# Designing a minibinder for an FMN-binding negative transcriptional regulator

The target is an FMN-binding negative transcriptional regulator from Acidobacteriota.

Target sequence: MYIPEHFRVEDTTMALAFMRAYPFAIVVSSSGPEPFATHVPVVIRQDGNQIRLRGHVAKANPHWKYLSEQRRCLVIFHGPHAYISPSHYETRETVPTWNYGAIHVYGNARTFSTVPELLGMLDDLIPTFEAAYSEQWSSLSETYRSRMLNHIVGFEIAVDRIEAKFKLSQNRTRQEQQNIIDSLRASSDTGISGTAELMCQHALGTKVPEKK

Starting binder: GKEEEKAKLAKQLKELLASLQKQKKYYEDMNKSGDDAYYEWAISVTEDEIEITQEMAEALATEPDTDLLMKQIRAKLALNAGGNNFFIMMFHQ

All structures and outcomes are computed rather than measured, with each effect judged by comparing modelled interfaces.

## Step 1: V45→F and E49→Y

Problem: What happens when the binder's helix 2 gains two aromatic rings?

Solution: The pair is predicted to impair binding severely and is dropped. Originally, V45 rests against target H151, while E49 hydrogen-bonds to target Y144 and touches M148. The larger rings may crowd this surface, but the variant has no reliable pose to check.

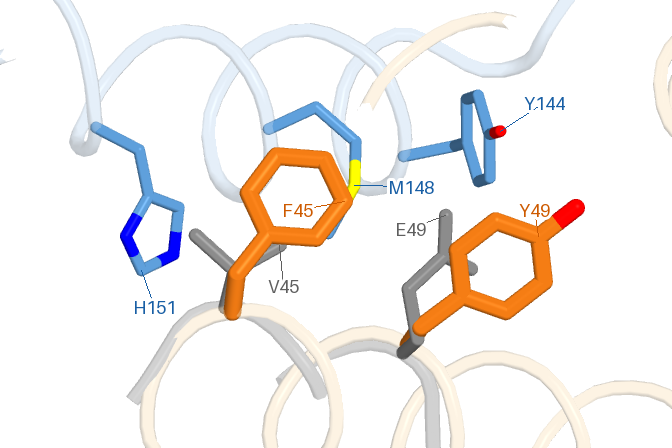
V45→F and E49→Y near target Y144, M148 and H151, with old side chains gray, new ones orange and target residues blue. Each close-up shows one of several predicted models, with close polar atoms joined by dashes; the discussion ignores those that don't recur across predictions.

## Step 2: D48→P and F87→M

Problem: How do proline in helix 2 and methionine in helix 4 fare?

Solution: They are predicted to impair binding greatly, so neither stays. D48 normally hydrogen-bonds to target H151, and F87 lies against target M148, H151 and I152. The variant cannot be placed confidently. Proline could distort the helix, though losing the ring may also matter.

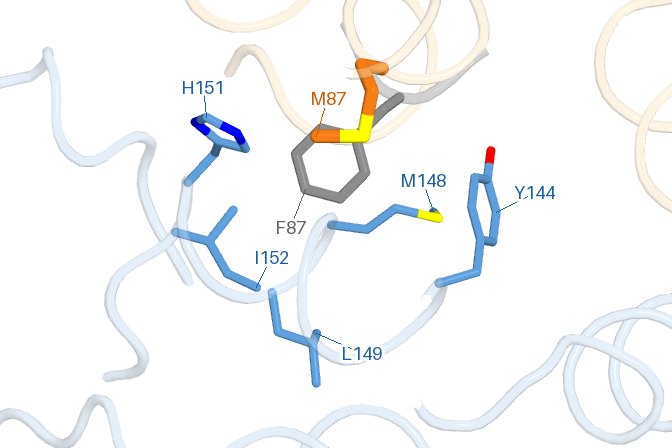
F87→M beside target M148, H151 and I152.

## Step 3: S44→I and I52→E

Problem: What if helix 2 gains one isoleucine and trades another for glutamate?

Solution: Predicted binding is strongly impaired, and the pair is discarded. Position 44 only grazes target H151 either way. I52 contacts target Y144, R147 and M148, whereas E52 keeps Y144 and forms a salt bridge with R147 but loses M148. A charge probably suits this largely nonpolar patch poorly.

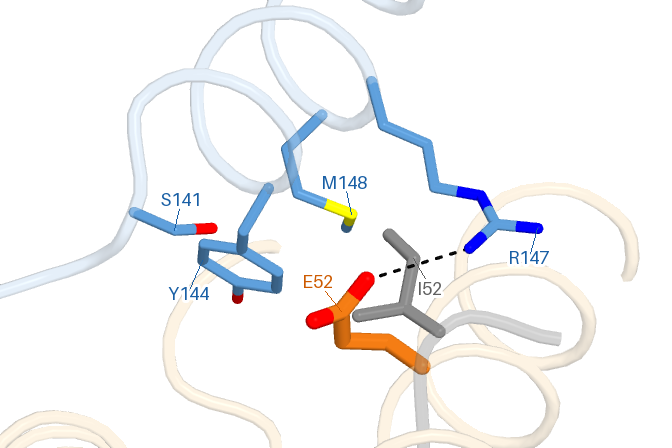
I52→E among target Y144, R147 and M148.

## Step 4: I52→Y and F86→M

Problem: What comes of adding a ring to helix 2 and removing one from helix 4?

Solution: Predicted binding is essentially unchanged, so the starting binder remains the working design. Y52 keeps target Y144, exchanging R147 and M148 for contact with T143 and a hydrogen bond to S141. M86 gives up the phenylalanine's contacts with target W137 and Y144. Both mutations may be tolerated, or their effects may cancel.

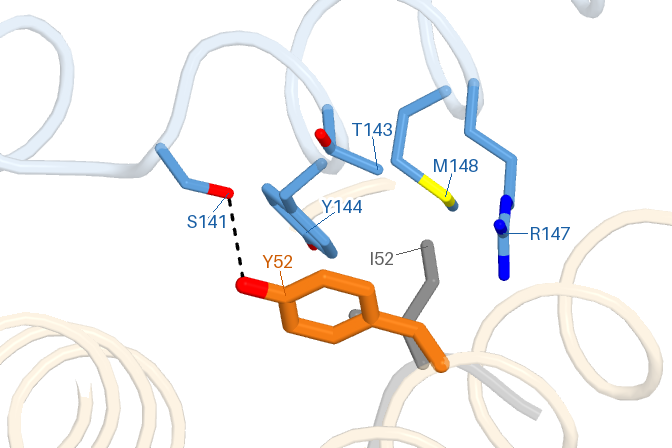
I52→Y with target S141, T143 and Y144.

## Step 5: D48→Y and F91→N

Problem: How does binding respond to a bulkier residue in helix 2 and a polar one in helix 4?

Solution: These mutations are predicted to impair binding sharply and are set aside. They remove the aspartate that bonds to target H151 and the ring nestled among target H56, L122, W137 and I152. Either loss could be costly, but no dependable pose emerges.

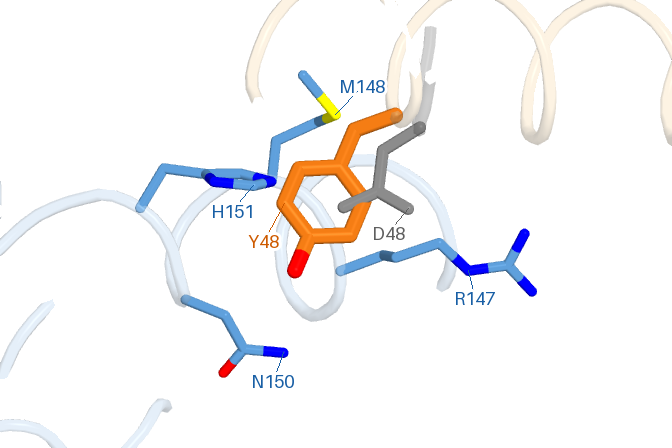
D48→Y, overlaid on the earlier design's pose, near target R147, M148 and H151.

## Step 6: M30→K and E49→Q

Problem: What if helix 1 gains a charge while helix 2 loses one?

Solution: A large impairment of binding is predicted, and neither mutation is kept. Position 30 has no steady target contact in either form. Q49 still touches target M148 but loses both the hydrogen bond and the packing with Y144. This suggests that the carboxylate matters, although K30 could act through the binder's fold.

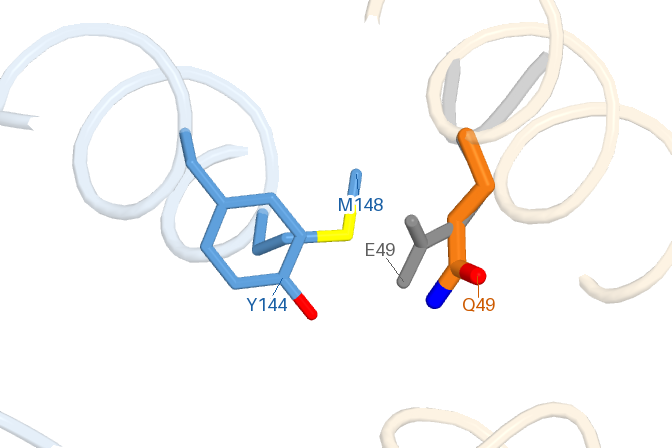
E49→Q next to target Y144 and M148.

## Step 7: Q72→H and L79→I

Problem: What do histidine and isoleucine do in helix 3?

Solution: Together they are predicted to improve binding, and both enter the working design. Like their predecessors, H72 meets target S141 and I79 meets target Y133, Q136 and L140. Binder K76 gains target L140, while binder D48 loses some packing and E51 its salt bridge. These contacts do not clearly explain the gain.

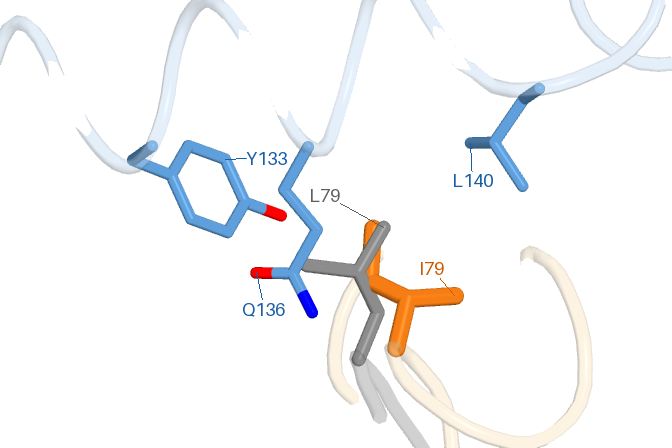
L79→I against target Y133, Q136 and L140.

## Step 8: F86→Y and F91→I

Problem: What follows from replacing two phenylalanines in helix 4?

Solution: Binding is predicted to be heavily impaired, so both phenylalanines stay. Y86 loses target Y144. I91 retains target I152 but no longer reaches H56, L122 or W137, plausibly because its short, branched side chain cannot span that pocket.

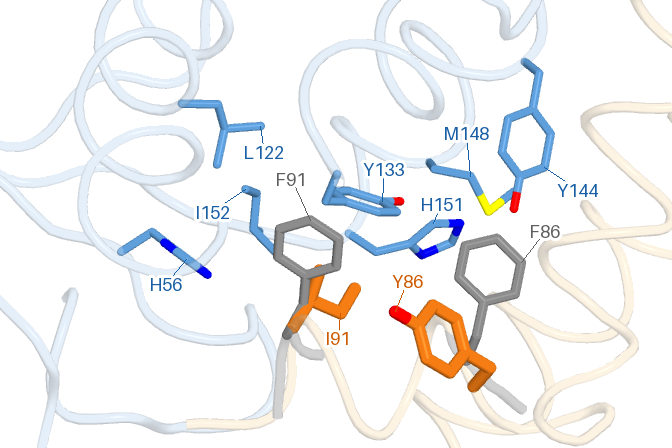
F86→Y and F91→I with target H56, L122, Y144 and I152.

## Step 9: A75→L and F91→L

Problem: How does a new leucine in each of helices 3 and 4 fare?

Solution: This pair is predicted to impair binding severely and is rejected. In the working design, A75 sits against target S139 and F91 occupies the pocket by target W137. Leucine may be too large for the first site or too small for the second, but the variant's placement is uncertain.

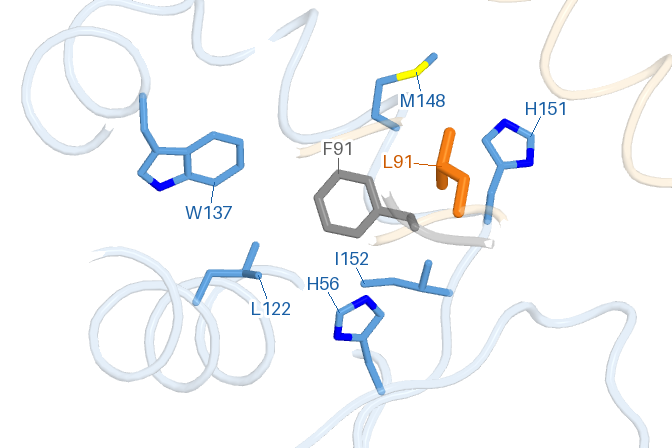
F91→L near target H56, L122, W137 and I152.

## Step 10: K76→F and H92→V

Problem: What if helix 3 and the binder's tail become more hydrophobic?

Solution: The change is predicted to impair binding and is not adopted. K76 touches target L140 and Y144, while F76 keeps only Y144. V92 loses the histidine's faint contact with target A58, and binder F86 also parts from target Y144.

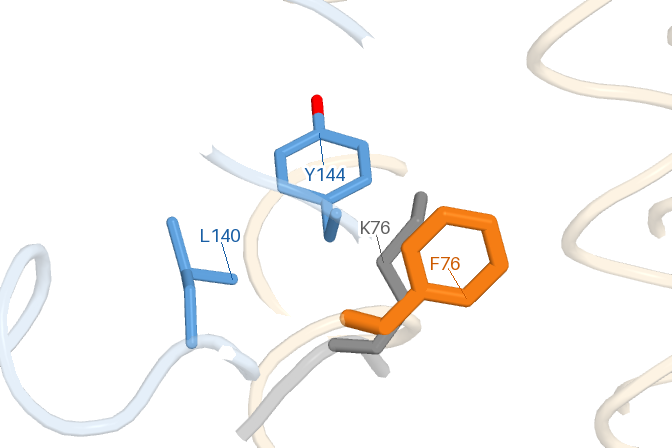
K76→F beside target L140 and Y144.

## Step 11: K76→M and I88→V

Problem: What about methionine at 76, paired with valine in helix 4?

Solution: Predicted binding is again impaired, leaving the working design unchanged. M76 also keeps target Y144 and loses L140, while position 88 makes no steady target contact before or after. Lysine's reach or charge may help here, though neither step isolates it.

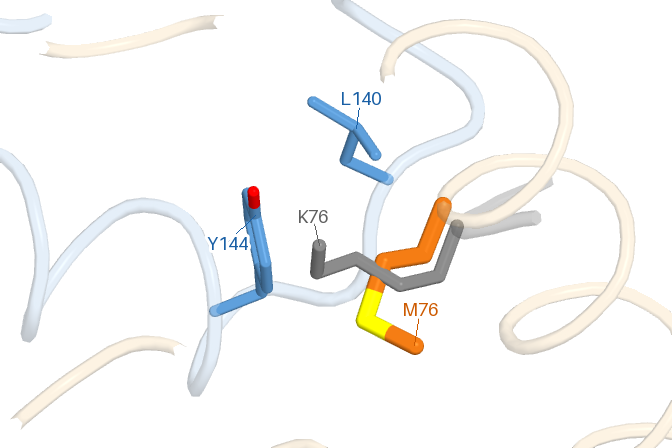
K76→M with target L140 and Y144.

## Step 12: K32→P and M56→R

Problem: What is the effect of proline in a binder loop and arginine in helix 2?

Solution: They are predicted to improve binding, and both join the working design. Whereas M56 has no steady target contact, the longer, polar R56 hydrogen-bonds to target S141. Binder E51 regains its salt bridge to target R147, and binder F86 its contact with target W137. Position 32 stays off the interface, but proline might contribute by stiffening the loop.

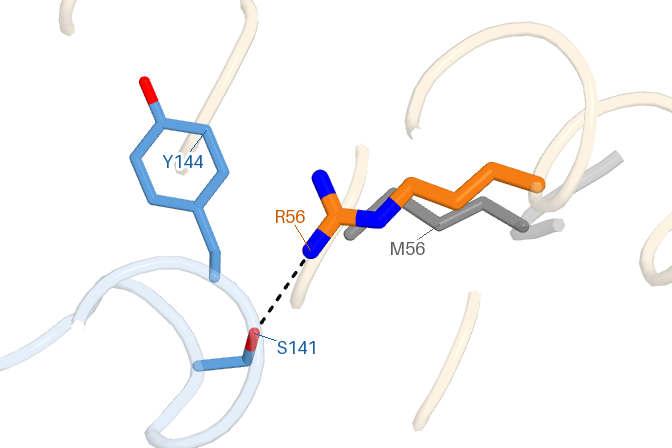
M56→R near target S141 and Y144.

## Step 13: E51→D and L68→E

Problem: What if an acid in helix 2 shortens and helix 3 gains another?

Solution: The mutations are predicted to impair binding and are left behind. D51 preserves the salt bridge to target R147 but not the packing against it. Position 68 has no steady target contact either way, so any effect of its new charge is probably indirect.

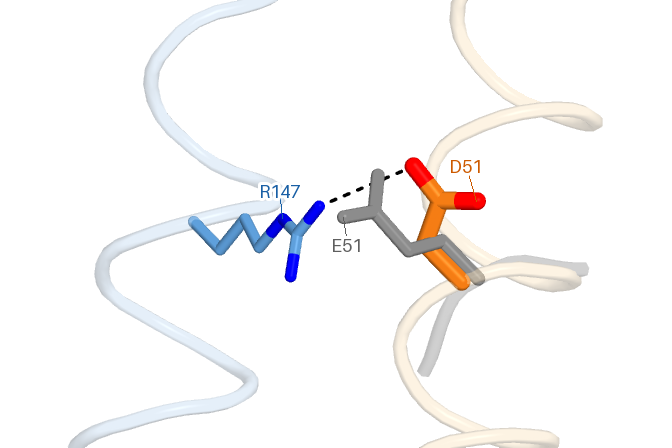
E51→D beside target R147.

## Step 14: E28→Q and E63→K

Problem: How does replacing glutamates in helix 1 and a binder loop affect binding?

Solution: An impairment is predicted, so the glutamates remain. Neither position steadily touches the target before or after. Binder I52 loses target M148, but the contacts do not reveal why.

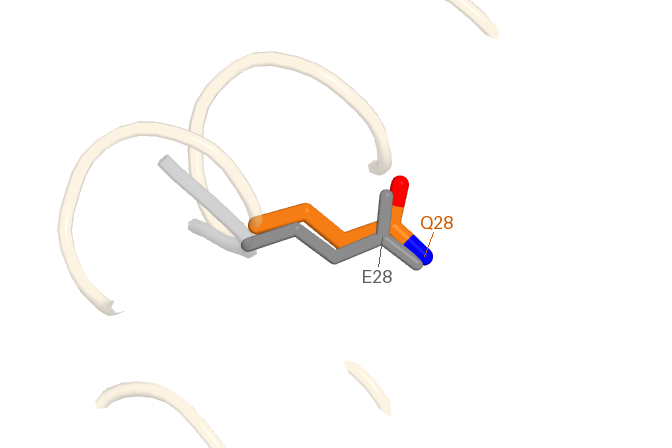
E28→Q, with no target residue close enough to draw.

## Step 15: E51→L and M90→S

Problem: What happens with a nonpolar residue in helix 2 and a small polar one in helix 4?

Solution: The combination is predicted to impair binding greatly and is dropped. L51 still touches target R147 but cannot form a salt bridge, and S90 loses the methionine's contacts with target I126 and Y133. The binder also shifts, perhaps because two anchors loosen together.

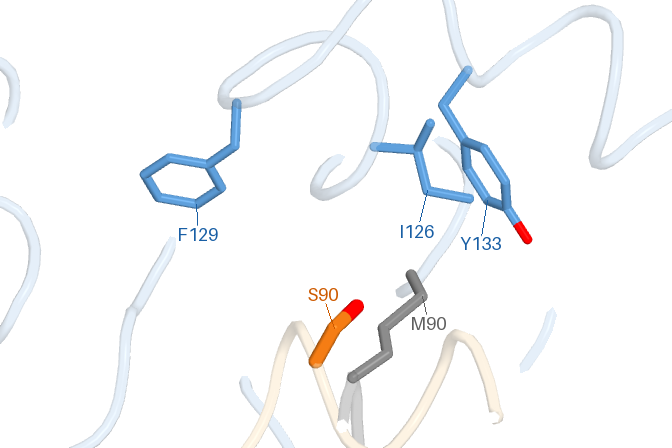
M90→S near target I126, F129 and Y133.

## The final design: K32→P, M56→R, Q72→H and L79→I

The best design carries the mutations from steps 7 and 12, which together are predicted to improve binding greatly over the start, with a confidently modelled interface.

Final binder: GKEEEKAKLAKQLKELLASLQKQKKYYEDMNPSGDDAYYEWAISVTEDEIEITQERAEALATEPDTDLLMKHIRAKLAINAGGNNFFIMMFHQ

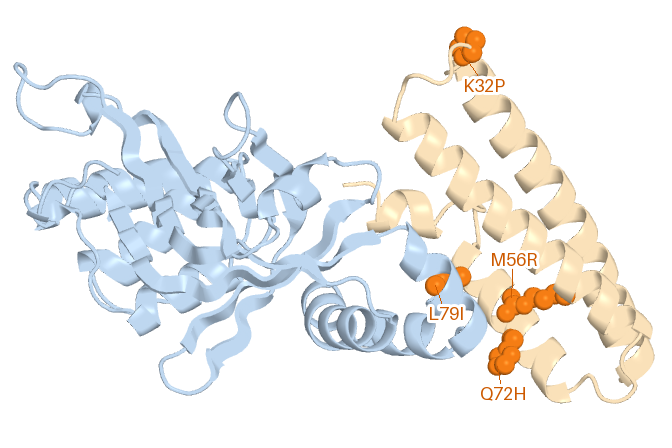
The final complex, with the target pale blue, the binder pale orange and side chains that differ from the start as orange spheres.

## What this target wants

Along binder helix 2, the predictions favor acids around an uncharged I52: D48 bonds to target H151, E49 to target Y144, and D48, E51 and E55 pair with target R147. Binder W41 and V45 add packing against target H151, and the long R56 reaches target S141.

In helix 3, they favor H72, a small A75, K76 and a nonpolar I79, which together line the target between Y133 and Y144. In helix 4, they favor large hydrophobic residues at F86, F87, M90 and especially F91, where every replacement tried accompanies a large predicted loss.

The predictions argue against shrinking binder F91 or M90, charging position 52, making position 76 hydrophobic, or replacing the acids at 48, 49 and 51. Because the mutations all come in pairs, each single-position preference remains an inference.